Computational notebook: a 64-residue minibinder against excinuclease ABC subunit B

An exposed tryptophan dominates one end of this site, a broad aromatic surface that a binder can cover with greasy side chains. The target is excinuclease ABC subunit B from Pseudoalteromonas, and the sequence used may be only one of its domains. Nothing here was tested at the bench: structures, contacts and effects on binding are all a model's predictions.

Target sequence: MKHLLMSLCIIYLLSACKDQQEQQSTATQQSQEAIAQQSLTAYEGLAWKVLTSLQAESDQLMVKEAIDSLIHSSESLFLAMKTQLPECEASLLVMADYMSKMKATKSTPMELTPTLPDFTEPRCYHAQQLLLNSLAVFAIAEQAAMTEQDYHQAKLKMIDSIARIKQLN
Starting binder sequence: NQKELAERLVKFFTYDELEEMKQKAKSRFDEVIRSGGNENEITFLLYRMALLIEMIRIMEEREQ

Structure prediction before any mutation:
């Protein structure tokens, strides 16, 4: 009886260890869909952190730090999306160029949207808008001082992004 | 799922902000329809408007 209980525990533990080992080593073995979902979950978490920093209206430096983290996370997300949705690549290249230009100048009219390719894949449109929203919030947070209206406008961009993230699942 | 998202989002906004966002969403929807716009944007604008309406409903319910 003691040996049967030990055998069952060992078999059960070996299965759990194998599953755990596979998951910890799966960065090289996971499907592209799993990596894309992980990138999207991380991006969403940072999007909520930007929204939280805006609610307080008390610390523009916290907003800048949060939006910088979100923009950095977008690089991993768009790389994963390019792998999953190669038809989005043309759009993502245009947006990467636009992002580079905005970061270099630190100011661009927020209503300007680059001319983008027409796609049949709706997830390409959502990804584009995620980047545009993050750059709009970045531009707002780079001002000398954010006004109450600036916090309001940034929150509008972030609710739009959070809604679009739900469309990418 | 949309109701759960609305419940989480509503605390970040005032009633006046939500009403303004709803009016902007309606104006954008009307513009896209008038221009013969992209079906994907139309579908999303309907989703976002429904989300805003649910957030307003939650806020009104909490004021009772």

The tryptophan is the target's W48. In the starting model, helix 1 of the binder covers it with L5, R8, L9 and F12. Helix 2 brings E17 and E20 to the target's H152, with E17 also pairing with K155. Helix 3 sets N40, E41, F44, Y47 and R48 along the target's P122, Y125, H126, D160, A163, R164 and Q167. Every mutation below is in the binder, and each step is compared with the current lead.

Step 1 is L9V+E17M. L9, on helix 1, lies against the target's W48, I159 and I162; E17, on helix 2, hydrogen-bonds to H152 and forms a salt bridge with K155. The pair scores far below the starting design, which stays the current lead. The model gives no trustworthy pose, so the new contacts are unknown. Methionine has no charge to offer K155, which probably hurts, though the share owed to L9V cannot be separated.

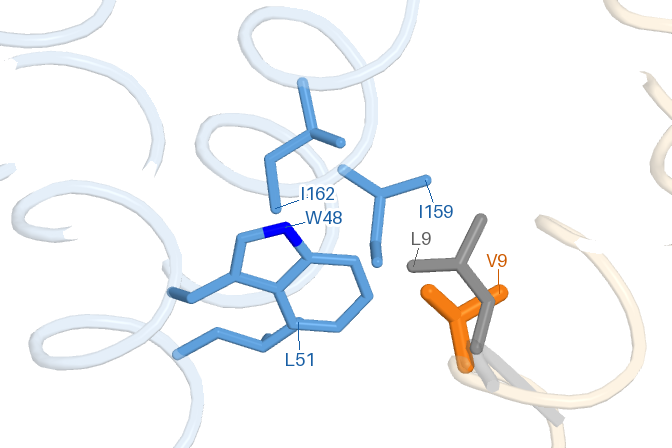
L9V in close-up, with the old side chain gray, the new one orange and the target's W48, L51, I159 and I162 blue. The close-ups each come from a single predicted structure, whose polar contacts are dashed; the text counts only contacts that most of the models share.

Step 2 is L5M+L9A+K11Q, all on helix 1. L5 rests on the target's W48 and K166, L9 on W48, I159 and I162, and K11 reaches Q55 only through a backbone hydrogen bond. The triple is disfavored by the calculation, and the lead is unchanged. M5 leaves W48 for I159, I162 and A163, A9 loses I162, and Q11 keeps its backbone bond. Contacts made by E20, M21 and N38 also drop out. Alanine's small side chain likely leaves part of the greasy surface uncovered.

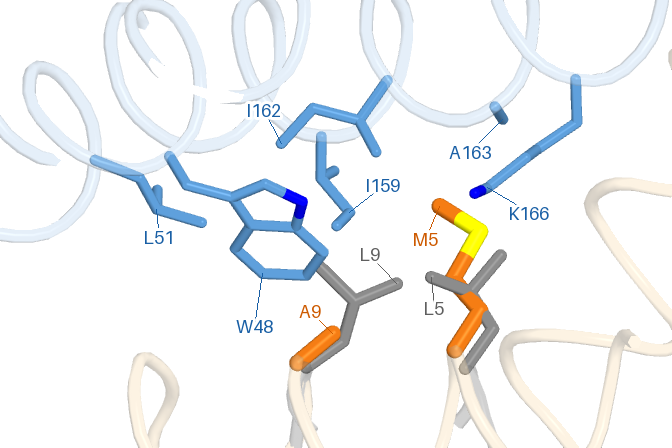
L5M and L9A beside the target's W48, L51, I159, I162, A163 and K166.

Step 3 is L9I+N40H+E41Q. L9 has the contacts described above; at the start of helix 3, N40 sits against the target's P122 and Y125, and E41 forms a salt bridge with R164. Predicted affinity falls steeply, and the lead stands. No pose can be relied on here. Glutamine is neutral, so it cannot keep the charge pairing with R164, a likely part of the loss; the other two mutations may add to it.

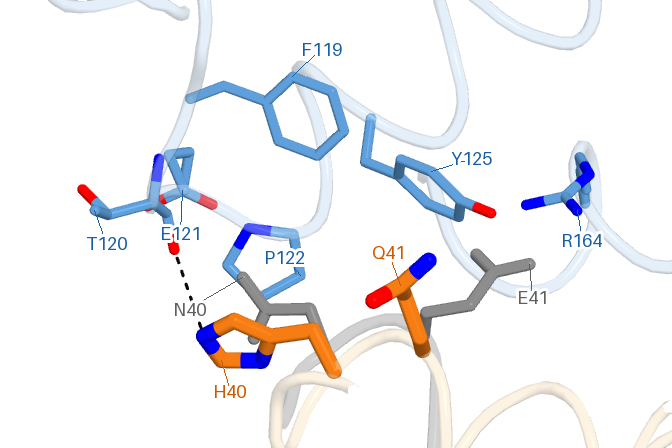
N40H and E41Q near the target's F119, T120, E121, P122, Y125 and R164.

Step 4 is E20T+M55V. E20, on helix 2, hydrogen-bonds to the target's H152, while M55, far along helix 3, lies on I159. The variant comes out behind in the prediction, and the lead is kept. T20 only grazes H152 and V55 holds nothing steadily. Elsewhere, F13 picks up the target's L51 while L9 lets go of I162. Both new side chains are shorter, which probably explains the weakened contacts.

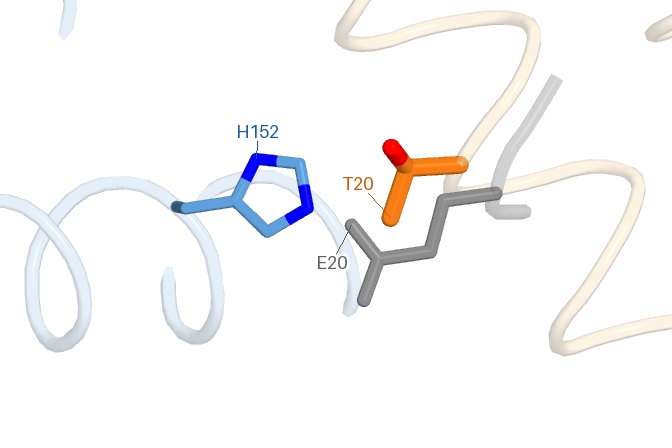
E20T beside the target's H152.

Step 5 is L52F+I53R, on helix 3. L52 makes only slight contact with the target's I159, and I53 has no steady contact. The double mutant scores above the lead and replaces it, so both mutations are carried forward. F52 now rests firmly on I159, while R53 still touches nothing. The larger aromatic ring likely offers I159 more nonpolar surface, but what I53R contributes is not isolated.

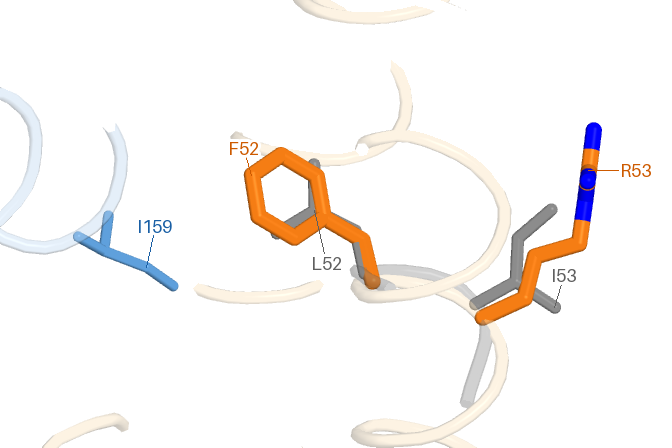
L52F and I53R, with the target's I159.

Step 6 is F12N+I33T. F12, on helix 1, covers the target's W48, L51, T52 and Q55, and its backbone hydrogen-bonds to K155; I33, on helix 2, touches nothing. The result is far inferior by the score, and the current lead holds. N12 keeps L51, Q55 and the backbone bond but loses W48 and T52. A small polar side chain is probably a poor cover for tryptophan, although I33T came along too.

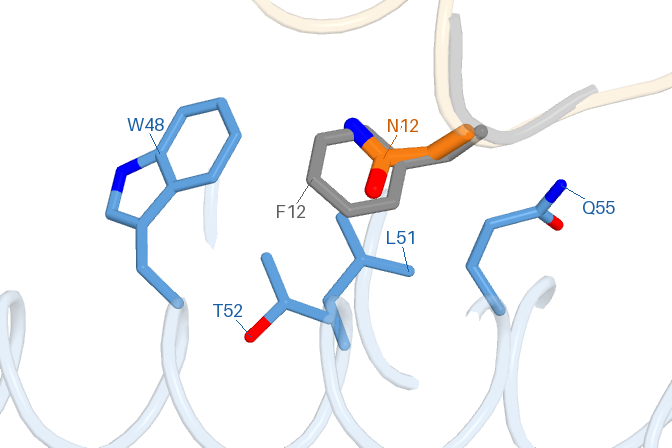
F12N against the target's W48, L51, T52 and Q55.

Step 7 is E17D+N38D+R48H. E17 binds the target's H152 and K155; N38, in the loop before helix 3, just brushes F119; R48, on helix 3, forms a salt bridge with D160 while lying close to the like charge of R164. By the calculation this is strongly disfavored, and nothing is carried forward. The model does not settle on a believable pose. Aspartate keeps the negative charge of E17 but is shorter, so it may not reach its partners as well; the three effects remain entangled.

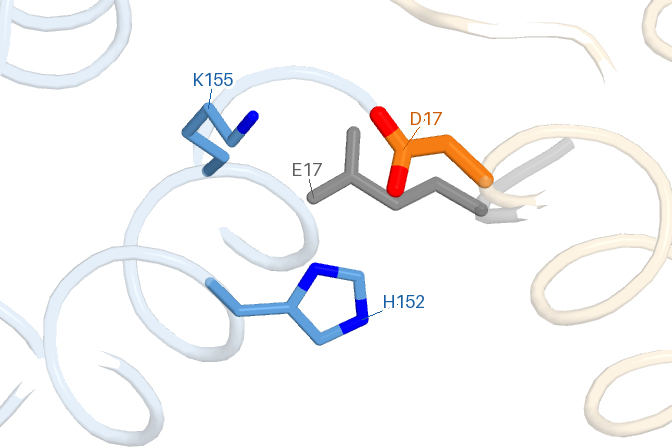
E17D beside the target's H152 and K155.

Step 8 is E19K+I33T, both on helix 2 and both at positions without steady target contact. Predicted affinity falls, and the lead remains. The new residues touch nothing either, yet the surroundings shift: F12 loses the target's T52, F13 loses K155 and E17 loses its salt bridge with K155, while N38 gains a hydrogen bond to D118. The contacts do not say why two distant mutations should have this effect.

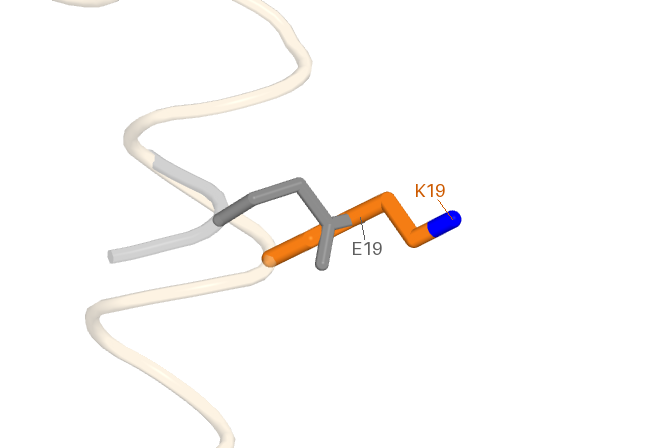
E19K, with no target residue close enough to be drawn.

Step 9 is R8G+K11E+E17A. R8 lies on the target's W48, K11 gives a backbone hydrogen bond to Q55, and E17 serves H152 and K155. The triple scores far below the lead, which is retained. Its pose is too uncertain to read. Glycine has no side chain to lay on W48 and alanine no charge for K155, so two anchors are probably lost together, and neither can be blamed alone.

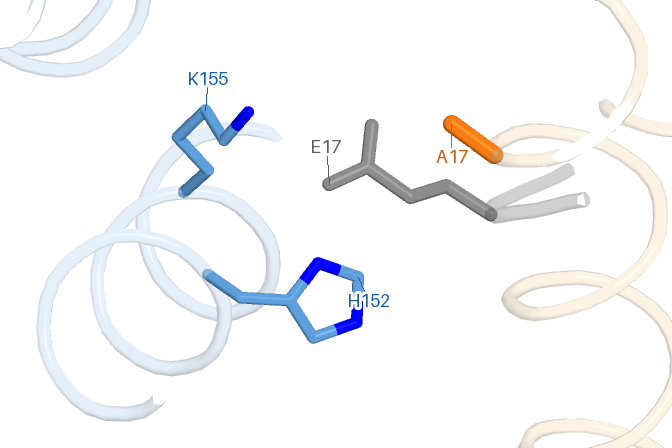
E17A beside the target's H152 and K155.

Step 10 is L5V+E20S+F44Y. L5 rests on the target's W48 and K166, E20 hydrogen-bonds to H152, and F44, on helix 3, lies against H126, A163, R164 and Q167. The variant falls far behind in the prediction, and the lead does not change. Y44 keeps its neighbors and adds contact and hydrogen bonds with D160, and N38 gains bonds to D118 and the backbone of F119. But V5 loses W48, S20 touches nothing, and L9, F12 and E17 each lose a contact. The shorter valine probably costs cover on W48; evidently, extra hydrogen bonds do not make up the total.

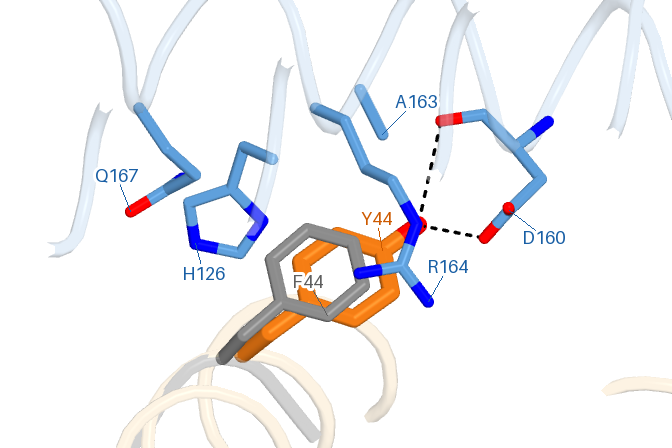
F44Y among the target's H126, D160, A163, R164 and Q167.

Step 11 is E20Q+E41M. E20 hydrogen-bonds to the target's H152; E41 hydrogen-bonds to Y125, lies against it and forms a salt bridge with R164. The calculation rates the pair far inferior, so the lead is left alone. Again there is no dependable pose. Methionine cannot pair with the charge of R164, a likely cost, but E20Q changes at the same time.

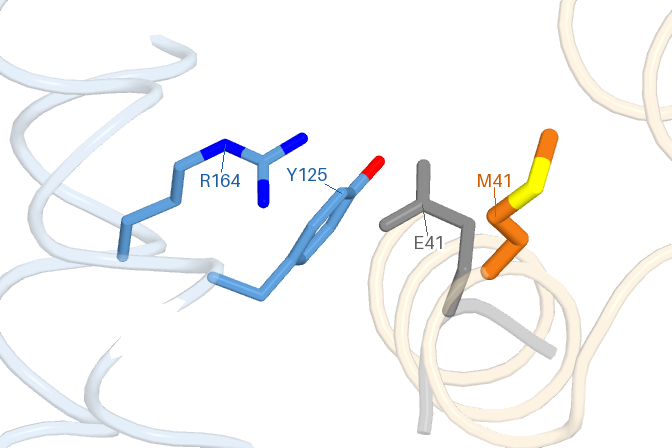
E41M beside the target's Y125 and R164.

Step 12 is E31F+E39K+I58V, spread over helices 2 and 3. None of the three old residues touches the target steadily. The triple is favored by the calculation and becomes the current lead, with all three mutations carried forward. The new residues make no steady contact either, and E20 even loses its hydrogen bond to the target's H152. The contacts do not explain the gain, and no single mutation can claim it.

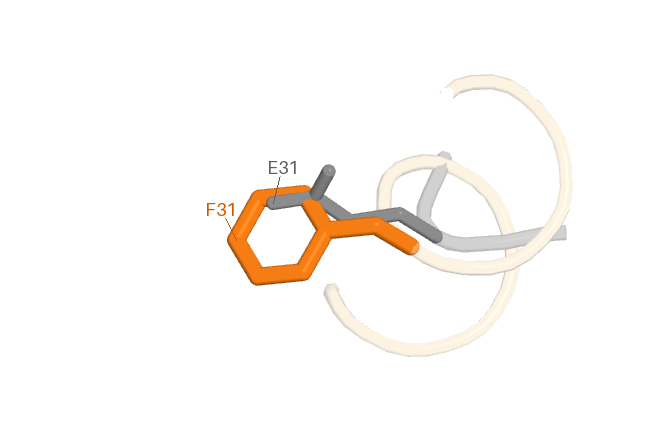
E31F, with no target residue close enough to be drawn.

Step 13 is F44M+F52M, on helix 3. F44 lies against the target's H126, D160, A163, R164 and Q167, and F52 against I159. The double mutant scores far below the lead, which stays in place. Its contacts cannot be read with any confidence. Both mutations give up an aromatic ring for a flexible chain, the likely weakness, though the two sites are not separated.

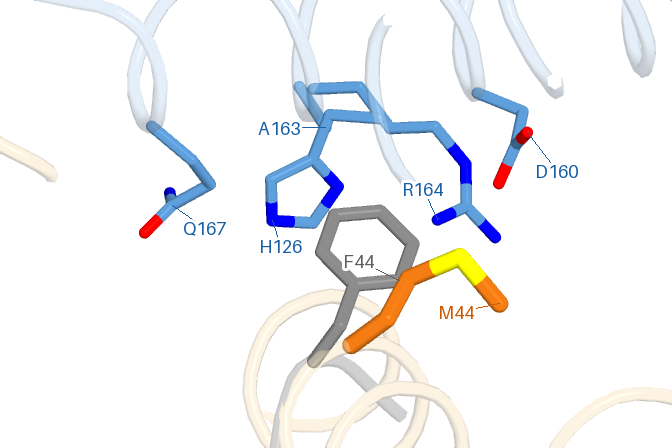
F44M laid onto the earlier design's pose, with the target's H126, D160, A163, R164 and Q167.

Step 14 is N40Y+F44S. N40 sits on the target's P122 and Y125, and F44 fills the patch just described. Predicted affinity drops sharply, and the lead survives. Y40 keeps both neighbors and R48 gains packing on D160, but S44 merely skims H126, D160, R164 and Q167 and loses A163. Serine is probably too small and polar to replace the ring, although N40Y could also contribute.

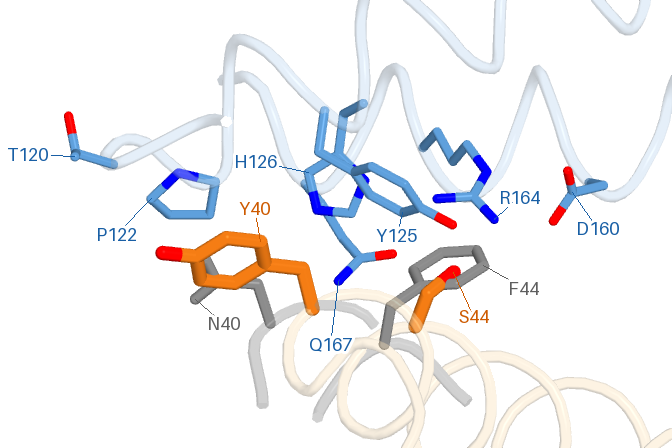
N40Y and F44S near the target's T120, P122, Y125, H126, D160, R164 and Q167.

Step 15 is F12Y+F13H+L51I. F12 covers the target's W48, L51, T52 and Q55, with a backbone bond to K155; F13 lies on K155 and I159; the binder's L51 barely meets A163. The variant is inferior by the score, and the lead is unchanged. Y12 loses only T52, H13 loses K155, and I51 has no steady contact. M21, F52 and M55 all come away from I159. Added polarity at 12 and 13 may suit this greasy surface less well, but the shares are unknown.

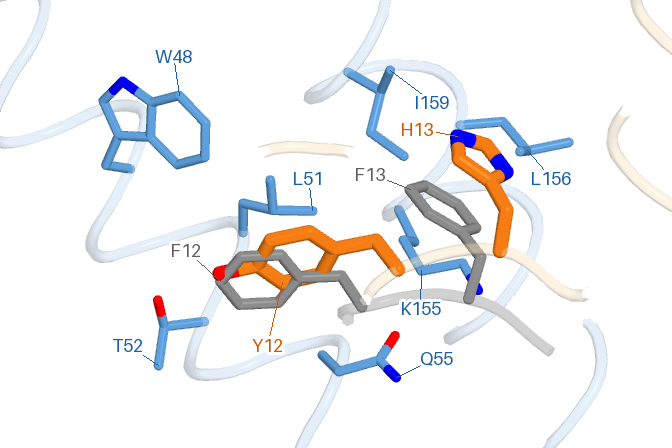
F12Y and F13H near the target's W48, L51, T52, Q55, K155, L156 and I159.

Step 16 is F12N+F52N. F12 has the same contacts as in step 15, and F52 rests on the target's I159. The pair comes out far behind in the prediction and is not adopted. No pose earns confidence. Asparagine is smaller and more polar than phenylalanine, so both greasy contacts probably suffer.

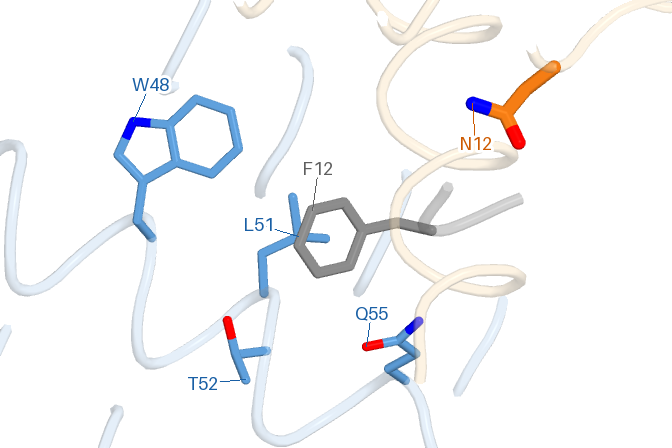
F12N laid onto the earlier design's pose, with the target's W48, L51, T52 and Q55.

The best design is therefore the lead from step 12, carrying L52F, I53R, E31F, E39K and I58V. It scores far above the starting design, and its modelled interface is confident.

Final binder sequence: NQKELAERLVKFFTYDELEEMKQKAKSRFDFVIRSGGNKNEITFLLYRMALFREMIRVMEEREQ

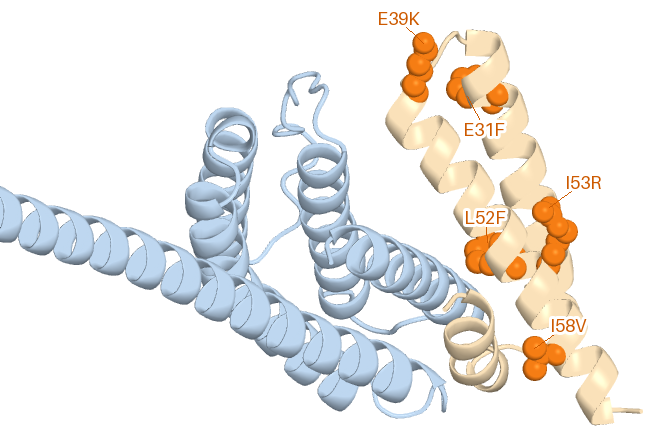
The whole final complex, target pale blue and binder pale orange, with the side chains that differ from the start as orange spheres.

For this target, the predictions favor a greasy helix 1 over W48: leucine at 5 and 9, and phenylalanine at 12. Valine, alanine and isoleucine at 9 all appeared in losing combinations, as did asparagine and tyrosine at 12. On helix 2, they favor glutamate at 17, facing H152 and K155; methionine, aspartate and alanine there all came with large predicted losses, so both charge and length seem to matter. E20 looks less essential, since its bond to H152 vanished in a design that improved. On helix 3, they favor glutamate at 41 for R164, phenylalanine at 44 for the patch from H126 to Q167, and phenylalanine at 52 for I159. What to avoid is small or polar replacements on the greasy contacts and neutral ones at 17 and 41. Most of these mutations were tried in company, so each lesson is a leaning rather than a proof, and the gain from E31F+E39K+I58V is a reminder that positions away from the interface can matter for reasons the contacts do not show.